The surface covered by this nanobody was a mostly hydrophobic patch on an acyl carrier protein from an unclassified Streptomyces. Helices and neighbouring loops supplied leucine, isoleucine, methionine and phenylalanine side chains, with acidic residues alongside.

Target sequence: MDPIFSTVVTCLHKVLAREVPIEPETSIISDLGLDSLQMIELLLTVEDALQVELDFENMDMDCLESVDAFCRFVSTKG

Starting nanobody: QVQLVESGGGLVQVGGSLRLSCVVSGSIFSIGIVGWYRQAPGKRREMVADIDFFGKTNYAGSVKGRFTISRDNAKKTSYLQMNNVKPEDTGVYYCRLLFRSTYWGQGTQVTVSS

In silico complex, binder last:
């Protein structure tokens, strides 16, 4: 199990306030339906859980197309 | 440090148009919720419009159909296009950025005259 993936799933469950099934291909936007406040909460929760500073300057919609894409964004910026 | 600088305020005739700009210094512009608020003398600061990361906009009922918020992420700038202005639109207009914290600009005065 990829520790970044498992951490991101945990953070998503916290932000959604429910434990829905999440797969690497799950779309954060279309499948999970996060709004902007939830997205901000997710980003901050992930930064805290992983003790990293995310590269918000270069963040775009592509990183939210799937949980896997988001994990790649998180892992390449540490 | 995040700084917000408004510009474009001034005197405008009833029924006229004015475009406000808010330039934001900081990496969190594109991911934050950017908004415009206004305060008339003796009144509380009230929301006028905001726009989020996904491009979703919200407007106060009193300005809906007359004002348009937009943003340009490359320029880190939010715009408020004010059309068909009314005397009640007079006030100080503040840019706001919401991310971890709320950040405010210093404000720009808009005065609508007949």

All structures and binding effects here were model predictions, and experiments might show something different. Numbering is sequential along each chain, with no antibody scheme.

At the start, binder CDR1 residues I31 and I33, CDR2 residues F53 and F54, and CDR3 residue F99 lay against the patch. Binder R100 and framework K76 formed salt bridges with target E47 and E57, respectively. Each mutant was built on the current lead, initially this design.

Scoring S27F+F53L suggested poorer predicted binding to the target. Binder S27 had rested against target E57, and binder F53 against target M39, D60, M61 and L64. Leucine may have covered that area less well, but the mutant could not be placed reliably and neither mutation was tried alone. The starting design stayed.

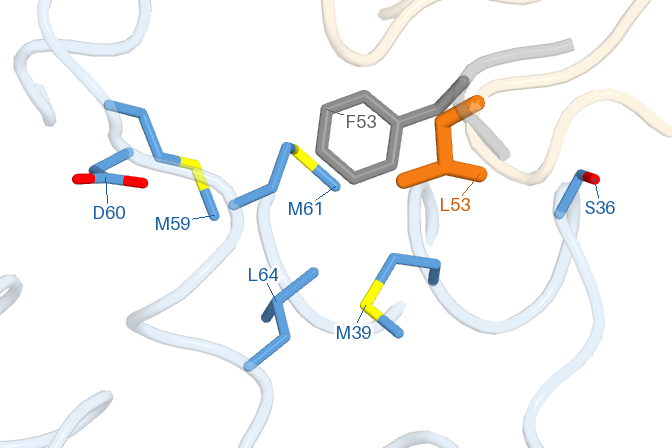
F53L near target M39, D60, M61 and L64, with the old side chain gray, the new one orange and target residues blue. Here and below, any dashes link polar atoms that lie close in one sampled model; the discussion ignores those that don't recur across predictions.

For this binder, I31V+F53M+F54L was predicted to help binding. Binder V31 kept target F56 and traded M59 for L43. Binder M53 met target M39, L43 and M61, while binder L54 retained only target I29. Binder F29 and S30 gained hydrogen bonds to target E57, replacing the K76 salt bridge. Slimmer hydrophobic side chains may have let the loops settle better, though no single mutation could be credited. All three went into the current lead.

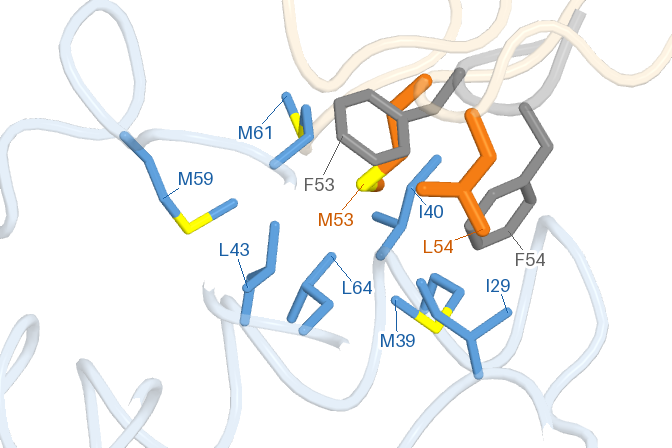
F53M+F54L beside target I29, M39, L43 and M61.

The computed effect of I33W on binding was about neutral, so I33 stayed. Tryptophan kept target S36 and L37 but lost I40. Elsewhere, the hydrogen bonds to target E57 disappeared, binder S30 bonded to the backbone of target F56, and binder L54 reached target M39 and M61. The gains and losses may have cancelled.

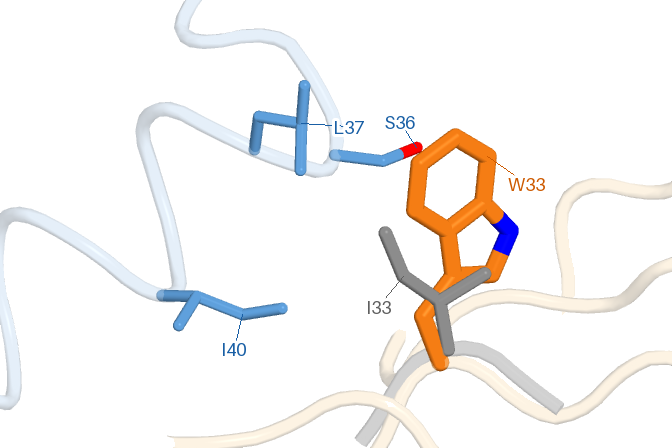
I33W beside target S36, L37 and I40.

Scoring L54F+T102V pointed to poorer predicted binding, and the pair was dropped. The restored ring added target S36, M39, M61 and L64 to leucine's contact with target I29, while binder position 102 made no lasting contact either way. Target E57 exchanged its CDR1 hydrogen bonds for the binder K76 salt bridge. Touching more of the target evidently did not ensure a better fit.

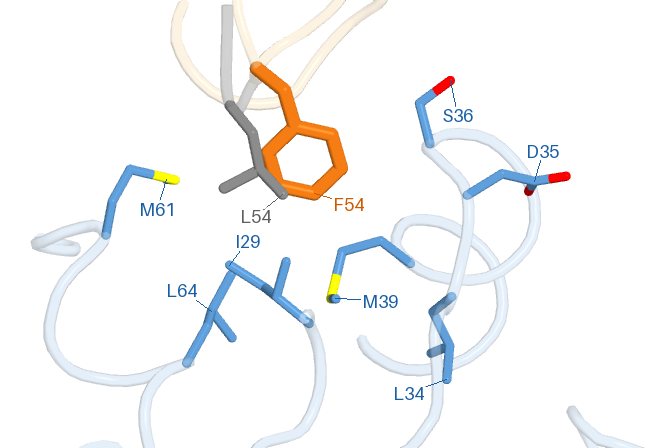
L54F among target I29, S36, M39, M61 and L64.

For this binder, I28F+I33T greatly hindered modelled binding. Binder F28 made firmer contact with target F56, but T33 lost isoleucine's hold on target S36, L37 and I40. Target E57 again switched from CDR1 to binder K76. A small polar residue probably suited that largely greasy helix face poorly, although F28 may have shared the blame.

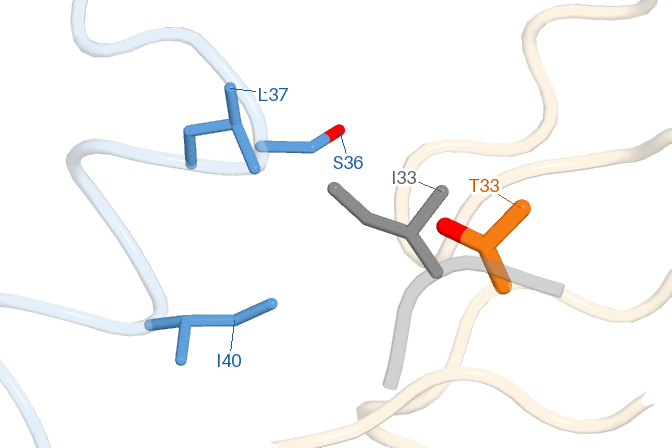
I33T beside target S36, L37 and I40.

The predicted effect of F29K+S30N+R100Y on binding was severely detrimental. Binder F29 and S30 had hydrogen bonded to target E57, and binder R100 had lain against target L44 while pairing with E47. Tyrosine could not supply that positive charge, a plausible cost, but no dependable pose emerged to show the new contacts.

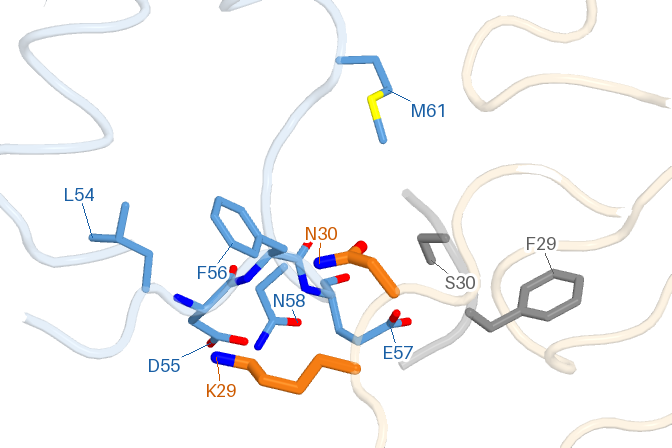
F29K+S30N laid onto the earlier design's pose, near target F56, E57 and N58.

Scoring S30G suggested better predicted binding, and this mutant became the current lead. Glycine only grazed target M61, and the hydrogen bonds from binder positions 29 and 30 to target E57 were lost. In exchange, binder K76 regained its salt bridge to E57, and binder L54 reached target M39 and M61. Glycine's small size or backbone freedom may have eased the seating of the neighbouring loops.

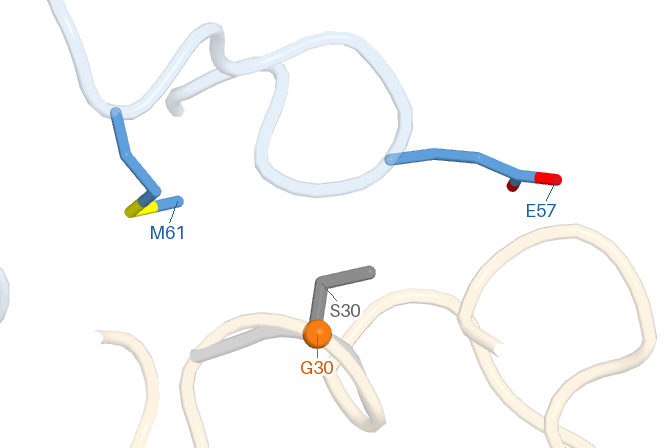
S30G near target E57 and M61.

For this binder, G30I+D52Y+R100K was expected to hinder binding. Binder I30 pressed on target M61, Y52 traded a hydrogen bond to target S36 for packing along D35, S36 and L37, and K100 kept target L44 and E47 while adding F56. The pose shifted, giving new backbone hydrogen bonds to target S36 but pulling binder V31 off target L43 and F56, and binder I33 off target I40. Those hydrophobic losses may have outweighed the gains.

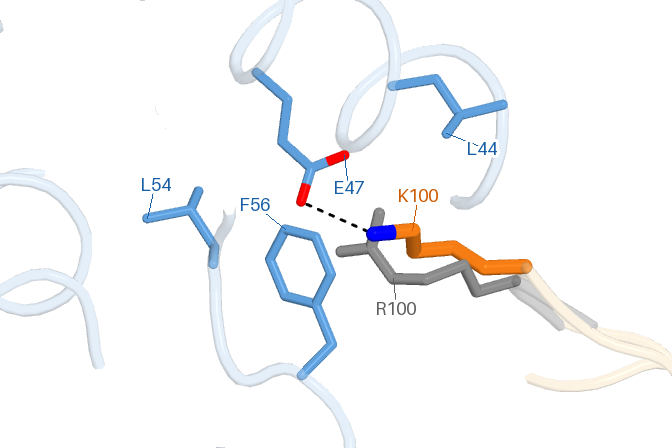
R100K near target L44, E47 and F56, with the old binder laid onto the new pose.

The effect of M53V on computed binding was strongly detrimental. Binder M53 had contacted target M39 and M61, and this mutation alone left the nanobody without a reliable pose. Valine, being short and branched near the backbone, probably could not reach between the two target methionines as a long, flexible chain could.

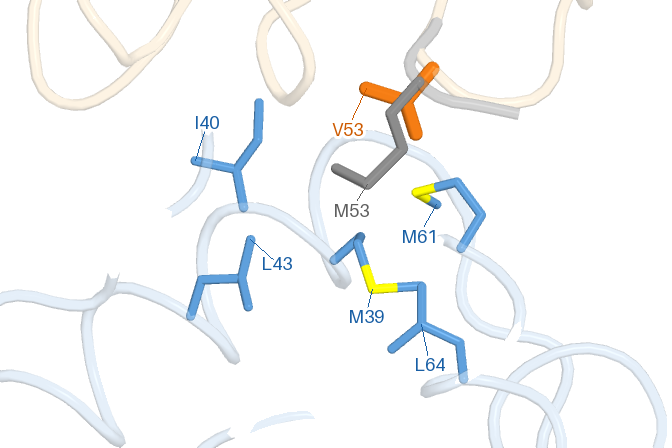
M53V among target M39, L43 and M61.

Scoring L54F+L98V+F99I indicated far poorer predicted binding. In the current lead, binder L54 touched target I29, M39 and M61, binder L98 skimmed target L37 and I40, and binder F99 covered target I40, L44 and F56. Losing the F99 ring was one possible cause, but three changes and an uncertain pose left the question open.

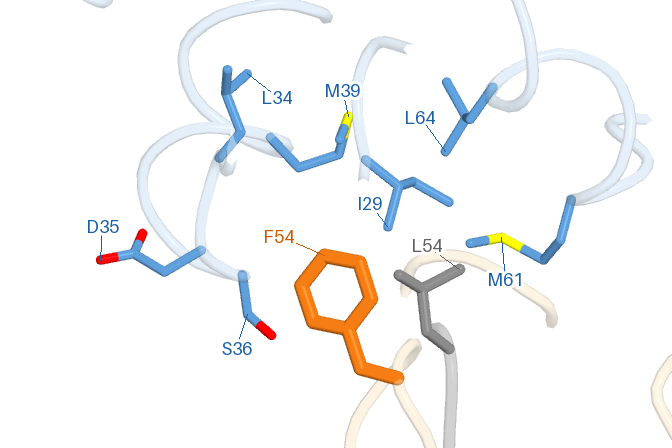
L54F near target I29, M39, M61 and L64.

For this binder, S27Y+M53V+F99V sharply hindered predicted binding. Binder S27 had only brushed target F56 and E57, whereas the two valines shortened side chains that had covered target M39 and M61, and target I40, L44 and F56. No convincing pose remained. M53V had done similar damage alone, so little could be learned about the other two.

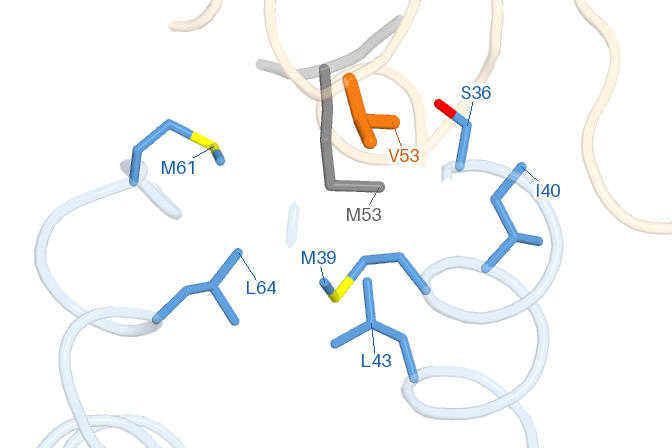
M53V beside target M39, I40, L43 and M61.

The modelled effect of I28N+L98M on binding was detrimental. Binder N28 stayed marginal near target F56 and E57, M98 settled against target L37, and binder L54 lost target M61. These modest changes did not clearly explain the result, and the current lead stood.

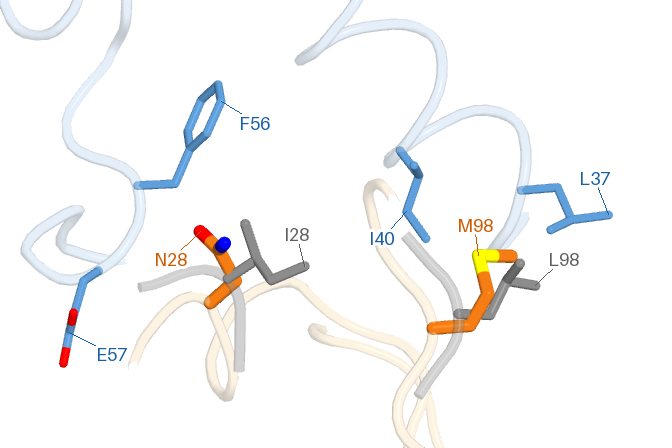
I28N+L98M with target L37, I40, F56 and E57.

Scoring V31L+M53F+L54F suggested much poorer predicted binding. All three mutations enlarged binder side chains that had fitted against target L43, F56, M39, M61 and I29, and no trustworthy pose resulted. Crowding was a reasonable guess. Both phenylalanines had been accommodated in the starting design, so any such penalty depended on their neighbours.

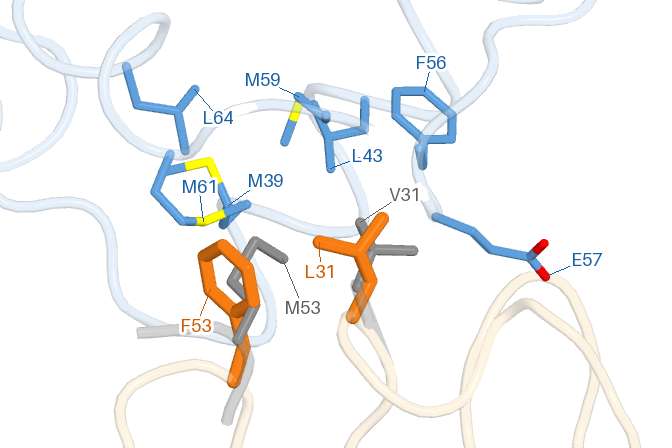
V31L+M53F among target M39, L43, F56 and M61.

For this binder, V31I+D52A+L54D was predicted to hinder binding badly. The mutant's placement was unresolved, leaving only the old contacts as a guide. Isoleucine added bulk by target L43 and F56, and alanine removed the group that hydrogen bonded to target S36. Aspartate put a charge where leucine had met target I29, M39 and M61, probably a costly place to shed water.

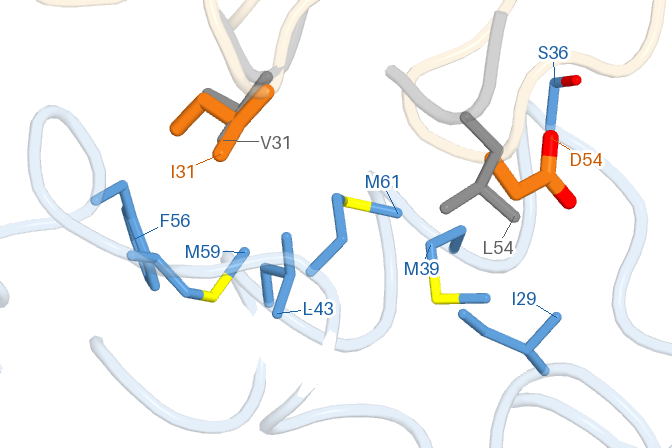
V31I+L54D near target I29, M39, L43, F56 and M61.

The effect of G30L+M53F on predicted binding was highly detrimental, with no credible pose. Binder G30 had grazed target M61, and binder M53 had lain against both M39 and M61 of the target. Two bulkier residues may have competed for the space around that same methionine.

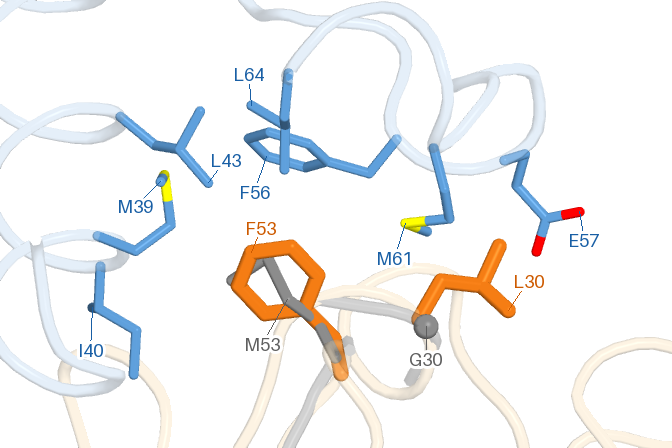
G30L+M53F around target M39, E57 and M61.

Scoring I28Q+V31T+I33S pointed to far weaker predicted binding. Binder I28 had been peripheral, but V31 had covered target L43 and F56, and I33 target S36, L37 and I40. The mutant found no well-defined pose. Threonine is close to valine in shape, so the likely problem there was polarity, compounded by two more polar replacements in the loop.

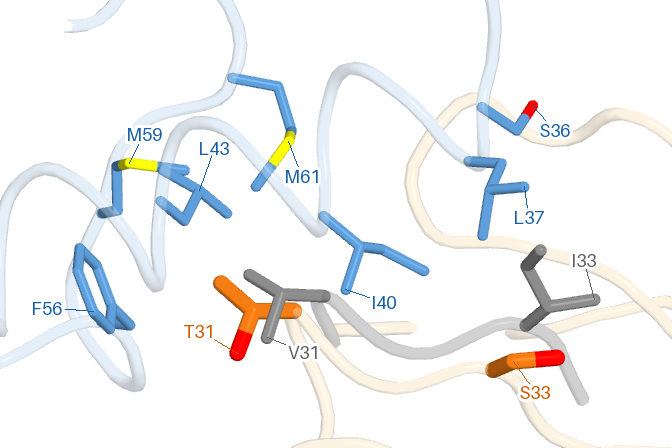
V31T+I33S beside target L37, I40, L43 and F56.

For this binder, S27Y+D52L greatly hindered computed binding. Leucine could not make binder D52's hydrogen bond to target S36, and tyrosine put a large ring where serine had lightly touched target F56 and E57. Either could have mattered, and there was no reliable pose to distinguish them.

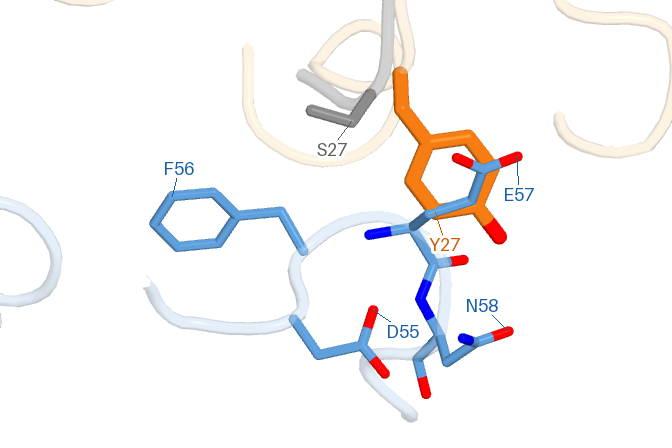
S27Y laid onto the earlier design's pose, near target F56 and E57.

The predicted effect of I28T+G32A on binding was favorable, and both mutations were kept. Binder T28 sat against target F56, which isoleucine had only brushed, while A32, like glycine, scarcely reached target I40. Binder M53 gained target I40, and binder L54 let go of target M39 and M61. A small adjustment of CDR1 may have improved the packing, but neither mutation was isolated.

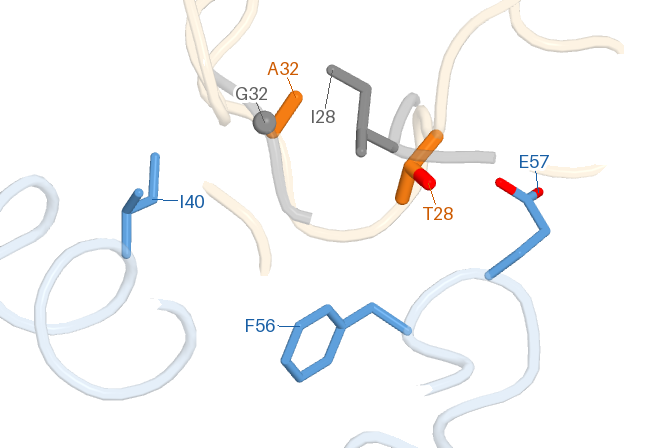
I28T+G32A near target I40, F56 and E57.

That mutant was the best overall. It carried I28T+S30G+I31V+G32A+F53M+F54L, with a confidently modelled interface and far better predicted binding than the start.

Final nanobody: QVQLVESGGGLVQVGGSLRLSCVVSGSTFGVAIVGWYRQAPGKRREMVADIDMLGKTNYAGSVKGRFTISRDNAKKTSYLQMNNVKPEDTGVYYCRLLFRSTYWGQGTQVTVSS

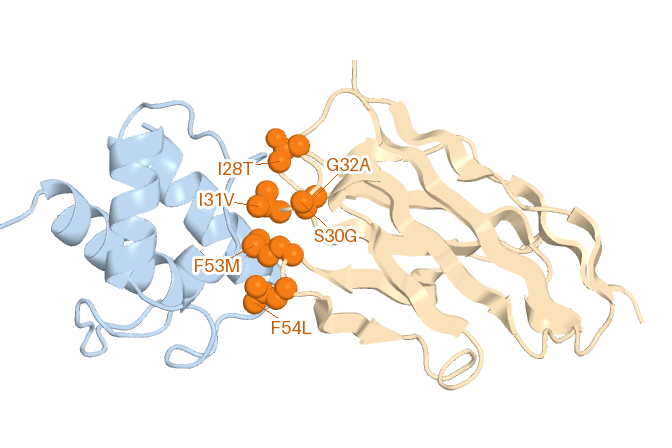
The final complex, with the target pale blue, the binder pale orange and side chains that differ from the start as orange spheres.

Against this target, the predictions favored a hydrophobic centre of moderate bulk. That meant a compact binder V31 on target L43 and F56, a long, flexible M53 among target M39, I40, L43 and M61, and binder L54 on target I29. Binder position 33 suited a hydrophobe near target L37, with tryptophan tolerated, and aromatic F99 covered target I40, L44 and F56 in every lead. Small CDR1 residues were favored too: glycine at 30, and T28 with A32 as a pair.

Around that centre, the best design kept three polar links: binder D52 to target S36, R100 to target E47, and K76 to target E57. The predictions argued most directly against shortening binder position 53 to valine. On the weaker evidence of combined mutations, they also disfavored polar residues at binder positions 31, 33 and 54, extra bulk at 27, 30, 53 and 54, and replacing D52 or F99.